A lone tryptophan lies at one end of this binding site on the SAM domain of human sterile alpha motif domain-containing protein 5. The site runs from there past a glutamine-bearing loop to an arginine-rich helix.

Target sequence: MCTNIVYEWLKALQLPQYAESFVDNGYDDLEVCKQIGDPDLDAIGVLAPAHRRRILEAVRRLREQ

The starting binder is an antibody Fv: VH: QVQLVQSGAEVKKPGASVKVSCKASGYTFTEYYMEWVRQAPRQGLEWMGEIDPEEGDARLNQKFKDRVTMTRDTSTSTVYMELSSLRSEDTAVYYCARLDFKLGLDYWGQGTLVTVSS VL: DIVMTQTPLSLSVTPGQPASISCRSSQSLSHEFLLERLYWYLHKPGQPPQLLIYEVSNRASGVPDRFSGSGSGTDFTLKISRVEAEDVGVYYCMQFLRPPLTFGGGTKVEIK

Folding the sequences together gives this model.
Amino acid sequence: MCTNIVYEWLKALQLPQYAESFVDNGYDDLEVCKQIGDPDLDAIGVLAPAHRRRILEAVRRLREQ
Amino acid sequence: QVQLVQSGAEVKKPGASVKVSCKASGYTFTEYYMEWVRQAPRQGLEWMGEIDPEEGDARLNQKFKDRVTMTRDTSTSTVYMELSSLRSEDTAVYYCARLDFKLGLDYWGQGTLVTVSS
Amino acid sequence: DIVMTQTPLSLSVTPGQPASISCRSSQSLSHEFLLERLYWYLHKPGQPPQLLIYEVSNRASGVPDRFSGSGSGTDFTLKISRVEAEDVGVYYCMQFLRPPLTFGGGTKVEIK
């Protein structure tokens, strides 16, 4: 868990609390995270709107790299 | 349009508490953290802490954590900052500001002057 | 805490001349996943602070193109190509790569 690149990415967003749930739901590398939308965040359990907004903006940035 | 409207100026004695409100409008209140920043006379800007309006969790500057409480009321789109055990050095203008993770502190309230004097 | 140090503390500028403000962070703001989270604000008397530059070099909406930001790592600069009367105030850099959010000490810009 602690060595995963998704954990480091979420930590940069100041949202490391979601790392275990991301990995458990199969979002364990950044290529997979590029696919994330609202339904995926529902499944992961990202319910706070401010957190969701932050993650979706970061996903947009990943896609555009 | 986005507006942050703060409560009016306060005059307090040392040892009292003050509670400043910040009412948000023009956007979805729960989508953005709210920050509190103060400026004492002839001083720079100082971050006091932040609150997640959905969950109510606050992160406080260590300097103030024993004396500051941040709360919100989602039904009125209002955040509150309460500073206790006031000292003369707490005389300052207190601002609320919306945090956009990309843009930073993009909208600010008009400021609330709190004066602490005997 | 990341300490932000601004120089100079004040500038007195002839109208139409350039101005340059330096901001140095005690730790690198470079990051593997994020654009550098360095921001510039202008605080005019009687008004709240106004966002000028976000993420080092991007002008906020409505900010004139005479303002530009640059830098990386620990050293950042705000430049005003031609100072105008409405540019008077105190300029602050801010970082929010890592809590707590911290501001520089400010640089007062005035017209001589």

All structures and outcomes here come from computer modelling, so they are plausible but untested predictions. Numbering is sequential along each chain. Binder residues are marked heavy-chain or light-chain, and unmarked residues belong to the target. Each candidate is made from the baseline, the best design so far.

## Candidate 1

What follows from heavy-chain Y33F with light-chain P99L? The tyrosine rests against the target's Ala50 and hydrogen-bonds to His51, while the proline touches Gln14.

Predicted affinity is higher, and this becomes the baseline. The phenylalanine gives up the hydrogen bond but contacts Ala50, His51 and now Arg54, and the leucine stays against Gln14. The hydroxyl seems dispensable, though either mutation could supply the gain.

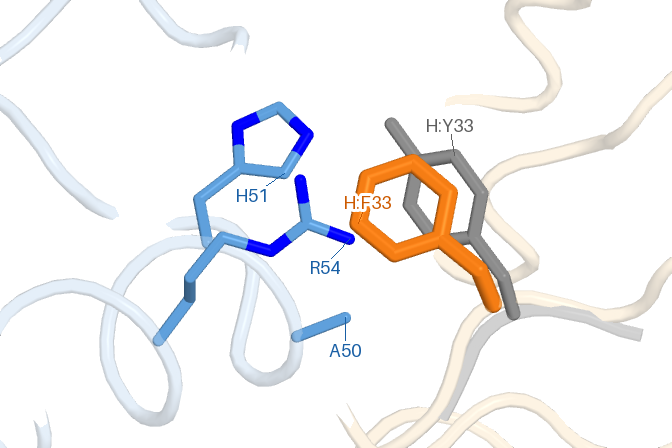
Heavy-chain Y33F beside Ala50, His51 and Arg54, with the old side chain gray, the new one orange and target residues blue. In every panel, a dashed line is a polar contact in that particular model; the discussion ignores those that don't recur across predictions.

## Candidate 2

How does heavy-chain E54D fare with light-chain L35P/R98E? The glutamate lies against Ala48 and Pro49, the leucine grazes Arg61, and the arginine grazes Gln14.

The candidate scores about level with the baseline, which stays. The aspartate keeps both partners and the proline settles against Arg61, but heavy-chain Phe33 leaves Arg54. Opposing effects may be cancelling.

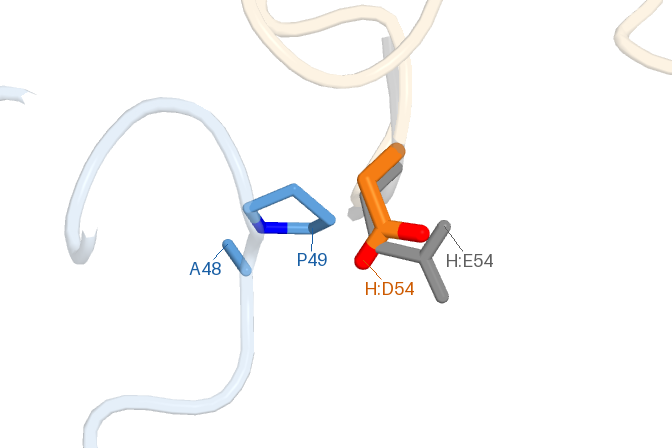
Heavy-chain E54D with the target's Ala48 and Pro49.

## Candidate 3

What does heavy-chain E55S do? This CDR-H2 glutamate leans on Ala48 in a target loop.

Predicted affinity is essentially unchanged, and the mutation is not kept. Serine makes no lasting target contact, suggesting that this baseline can spare the interaction.

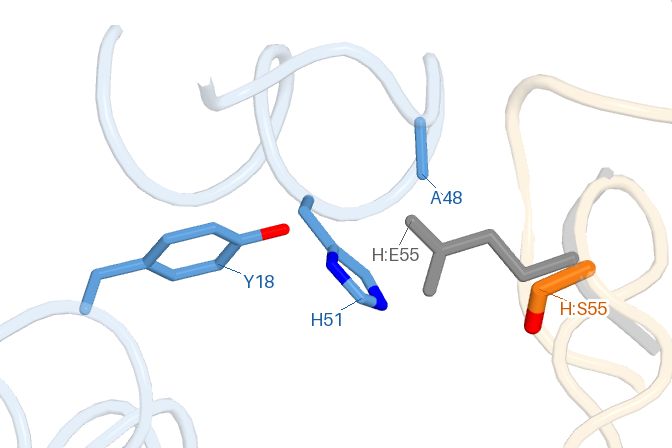
Heavy-chain E55S with the target's Tyr18, Ala48 and His51.

## Candidate 4

What if heavy-chain F33T/R59S joins light-chain E55Q? The phenylalanine covers Ala50, His51 and Arg54. The arginine hydrogen-bonds to the Gln14 backbone while sitting near Arg54, and the glutamate forms a salt bridge with Arg61.

This design is far inferior by the score, and it cannot be placed reliably on the target. Removing a ring and two charged contact residues at once probably leaves too little to anchor it.

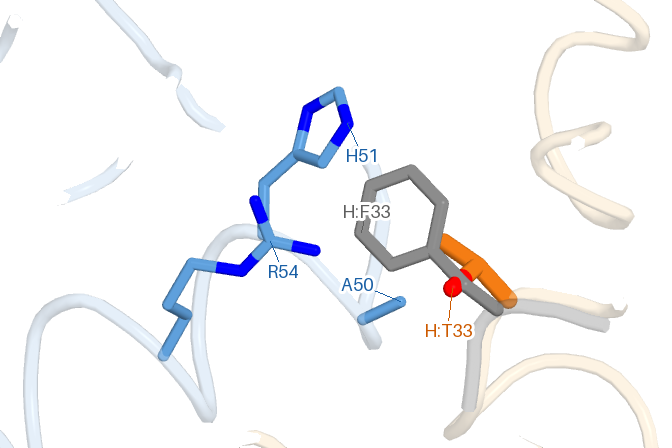
Heavy-chain F33T with the target's Ala50, His51 and Arg54.

## Candidate 5

What comes of heavy-chain D52Q with light-chain E55A? The aspartate brushes Ala48, Ala50 and His51, and the glutamate pairs with Arg61.

Predicted affinity is much lower, again without a trustworthy binding geometry. Losing the salt bridge is a suspect shared with candidate 4, but neither candidate isolates it.

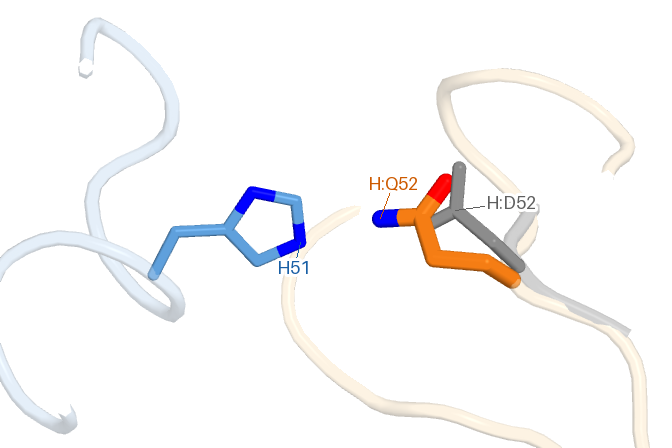
Heavy-chain D52Q near the target's His51, with the old and new binders overlaid.

## Candidate 6

How does the interface respond to heavy-chain F33L with light-chain R37M? The ring touches Ala50, His51 and Arg54, while the arginine sits near the similarly charged Arg61.

The pair is predicted to diminish binding. Leucine reaches only Ala50, methionine finds no steady partner, and heavy-chain Thr30 loses its hold on Pro49 and Ala50. The lost packing may outweigh any relief from charge repulsion.

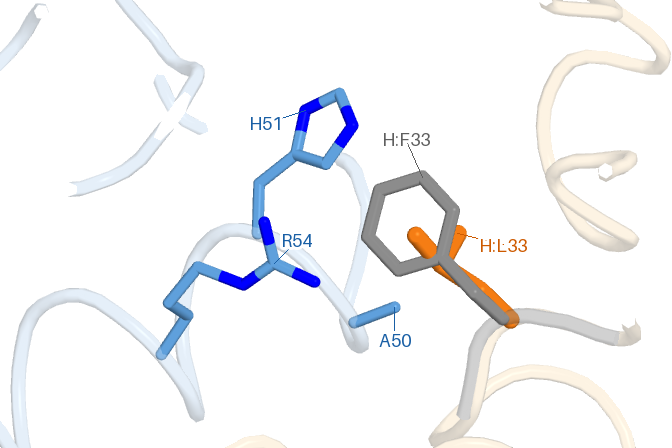
Heavy-chain F33L with the target's Ala50, His51 and Arg54.

## Candidate 7

What does heavy-chain E54D do alone? The glutamate contacts Ala48 and Pro49, where the arginine-rich helix begins.

It scores above the baseline and is carried forward. Aspartate keeps the same partners, so the contacts do not explain the gain, though a shorter acid may be easier to hold in place. The light-chain mutations in candidate 2 apparently masked this benefit.

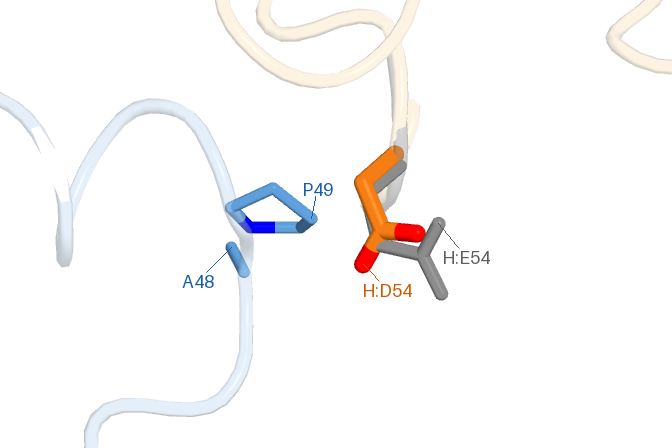
Heavy-chain E54D beside the target's Ala48 and Pro49.

## Candidate 8

Where does heavy-chain F33L with light-chain L35P lead? The phenylalanine spans Ala50, His51 and Arg54, and the light-chain leucine just reaches Arg61.

The result scores far below the baseline. Proline lies against Arg61, but the new leucine retains only Ala50, and heavy-chain Asp54 leaves Ala48. As in candidate 6, leucine seems a poor substitute for a broad ring, although it is never tested alone.

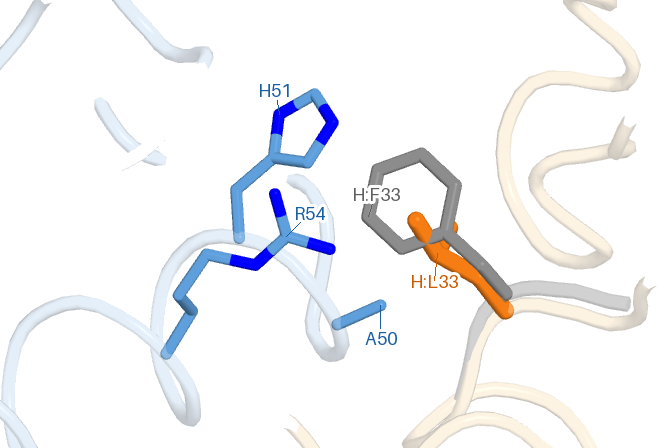
Heavy-chain F33L beside the target's Ala50, His51 and Arg54.

## Candidate 9

What happens with light-chain F96S/R98E in CDR-L3? Both original residues skim Gln14, and the phenylalanine also grazes Arg54.

These mutations are predicted to diminish binding sharply. The antibody sits differently on the target, and neither new residue holds a contact. The original pair may help shape the loop despite touching the target so lightly.

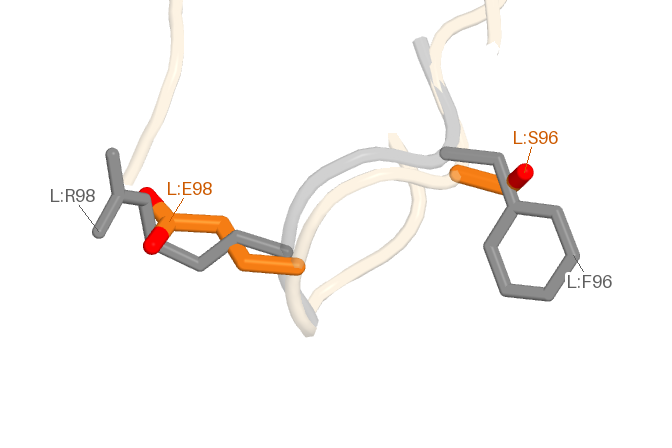
Light-chain F96S/R98E, with the old and new binders overlaid.

## Candidate 10

How does heavy-chain E55S fare now that its neighbour is heavy-chain Asp54? The glutamate still rests on Ala48.

This time predicted affinity is lower. Serine again loses the contact, while light-chain His31 gains one with Ala12. Comparison with candidate 3 suggests that the glutamate's reach or charge matters more once the adjacent acid is shortened.

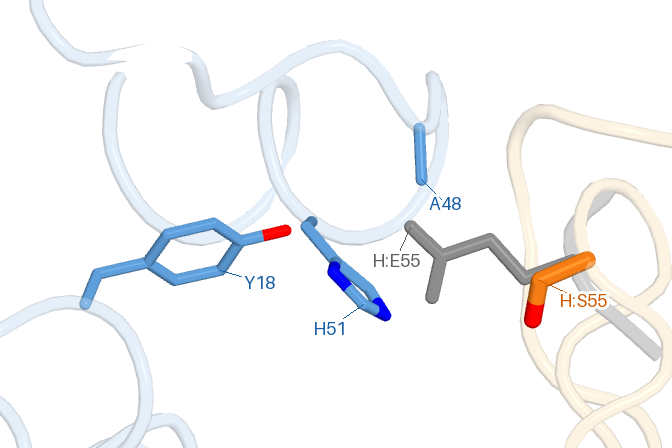
Heavy-chain E55S shown with the target's Tyr18, Ala48 and His51.

## Candidate 11

What is the effect of light-chain H31A/E32P in CDR-L1? The histidine lightly touches Ala12, and the glutamate has no regular target partner.

The candidate is inferior by the score. Proline meets Ile5, while light-chain Phe33 trades Ile5 and Glu8 for Leu62 and Gln65. That rearrangement may fit the surface around Trp9 less well.

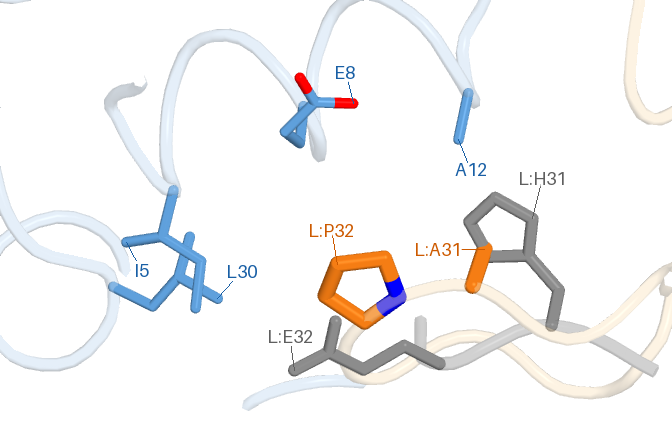
Light-chain H31A/E32P with the target's Ile5, Glu8, Ala12 and Leu30.

## Candidate 12

What about light-chain H31A/F96S? The histidine grazes Ala12, and the phenylalanine brushes Gln14 and Arg54.

This pairing scores below the baseline. Serine gains a backbone hydrogen bond with Gln14, but alanine loses touch with the target. Both candidates with light-chain H31A fall short, which points to a role for the histidine without proving it.

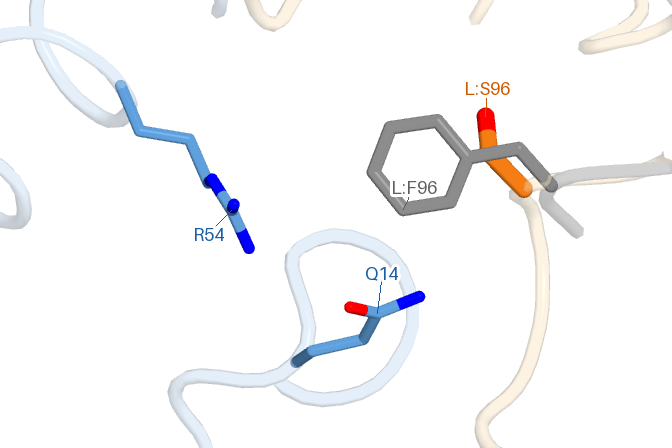
Light-chain F96S with the target's Gln14 and Arg54.

## Candidate 13

How does light-chain E32P/F96S/R98E behave? The glutamate holds no steady target contact, the phenylalanine skims Gln14 and Arg54, and the arginine skims Gln14.

The trio is predicted to boost binding and becomes the baseline. Serine makes a backbone hydrogen bond with Gln14, the new glutamate grazes that residue, and proline just reaches Gln65. Heavy-chain Arg59 also closes against Gln14, and light-chain Arg37 no longer crowds Arg61.

Only the proline separates this design from candidate 9. It may stiffen CDR-L1 in a way that suits the altered CDR-L3, a benefit that seems to depend on context, given candidate 11.

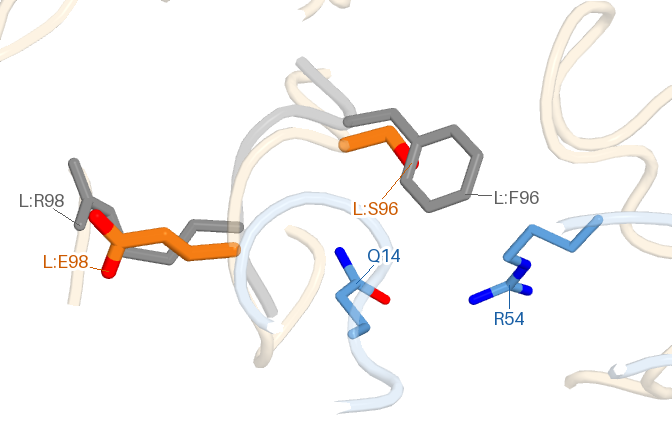
Light-chain F96S/R98E with the target's Gln14 and Arg54.

## Candidate 14

What does heavy-chain D54L change? The aspartate sits against Ala48 and Pro49.

Predicted affinity is far lower. Leucine touches the same two residues, though heavy-chain Arg59 loses its packing against Gln14. Since glutamate, aspartate and leucine all reach this spot, chemistry probably decides. The start of a helix carries a partial positive charge, which may favor an acid, particularly a compact one.

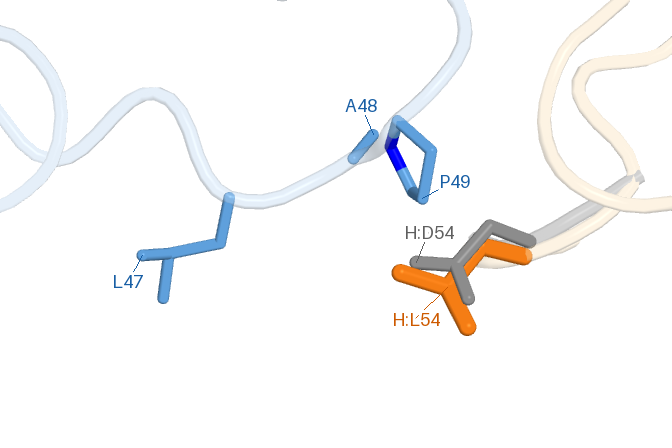
Heavy-chain D54L with the target's Leu47, Ala48 and Pro49.

## Candidate 15

What results from heavy-chain E31W? This CDR-H1 glutamate makes only glancing contact with Pro49, Ala50 and Arg53.

The design is comparable by the score, so the baseline stands. Tryptophan lies against Pro49 and Arg53 and adds a backbone hydrogen bond with the latter. The extra contact may merely repay the loss of an acid near a positive surface.

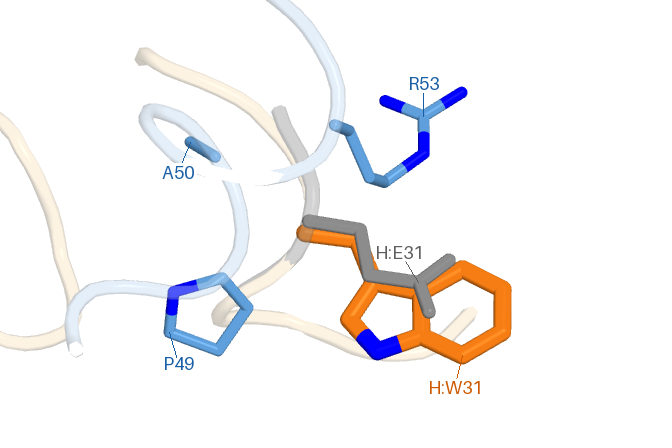
Heavy-chain E31W with the target's Pro49, Ala50 and Arg53.

## Candidate 16

How does heavy-chain D52Y with light-chain L97H compare? The aspartate rests on His51, and the leucine has a backbone hydrogen bond with Gln14.

It scores far below the baseline. Tyrosine contacts Ala48 and His51, but heavy-chain Asp54 and heavy-chain Glu55 both lose Ala48. The new histidine lacks the hydrogen bond and only grazes Ala12 and Gln14. The bulky tyrosine may displace its acidic neighbours, though either mutation could be responsible.

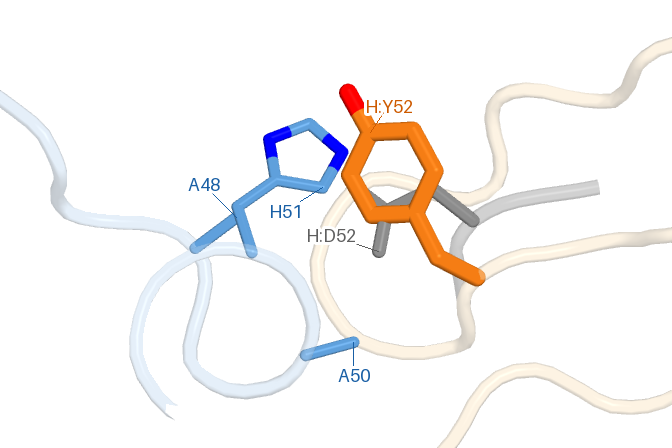
Heavy-chain D52Y with the target's Ala48, Ala50 and His51.

## What the predictions favor

Candidate 13 is the best design overall and scores far above the start. It carries heavy-chain Y33F/E54D and light-chain E32P/F96S/R98E/P99L, and its interface is modelled with confidence.

Final sequence: VH: QVQLVQSGAEVKKPGASVKVSCKASGYTFTEYFMEWVRQAPRQGLEWMGEIDPDEGDARLNQKFKDRVTMTRDTSTSTVYMELSSLRSEDTAVYYCARLDFKLGLDYWGQGTLVTVSS VL: DIVMTQTPLSLSVTPGQPASISCRSSQSLSHPFLLERLYWYLHKPGQPPQLLIYEVSNRASGVPDRFSGSGSGTDFTLKISRVEAEDVGVYYCMQSLELPLTFGGGTKVEIK

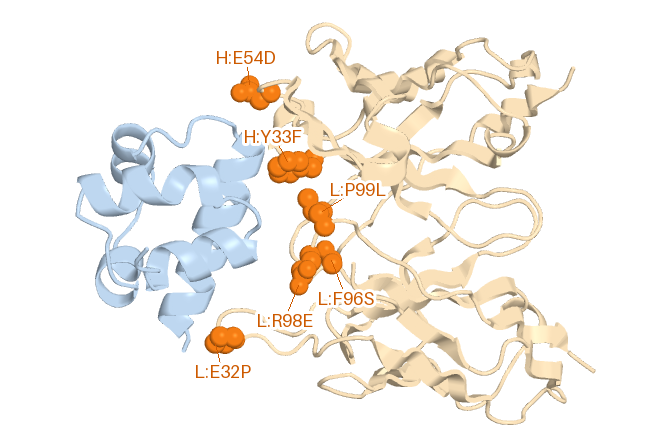
The final complex, with the target pale blue, the binder pale orange and side chains that differ from the start as orange spheres.

Around the target's Ala48 to Arg54, the predictions favor an aromatic ring at heavy-chain 33 beside an acidic CDR-H2, with aspartate at heavy-chain 52 and 54 and glutamate at heavy-chain 55. Single mutations support the last two choices directly. Along the same helix, heavy-chain Asp100 pairs with Arg53 and light-chain Glu55 with Arg61.

Two rings that are never varied cover the nonpolar surface: light-chain Phe33 on Ile5, Trp9 and Leu30, and heavy-chain Phe101 on Leu13. Gln14 is held by heavy-chain Arg59, light-chain Leu99 and backbone hydrogen bonds involving light-chain 96 and 97. Light-chain F96S/R98E is favored only in the company of light-chain Pro32.

The predictions argue against leucine at heavy-chain 54. On evidence from combined mutations, they also discourage removing the ring at heavy-chain 33, enlarging heavy-chain Asp52, neutralizing light-chain Glu55 or trimming light-chain His31. Added contact alone does not ensure higher predicted affinity, because this target appears to need the size and charge of each side chain to suit its neighbours too.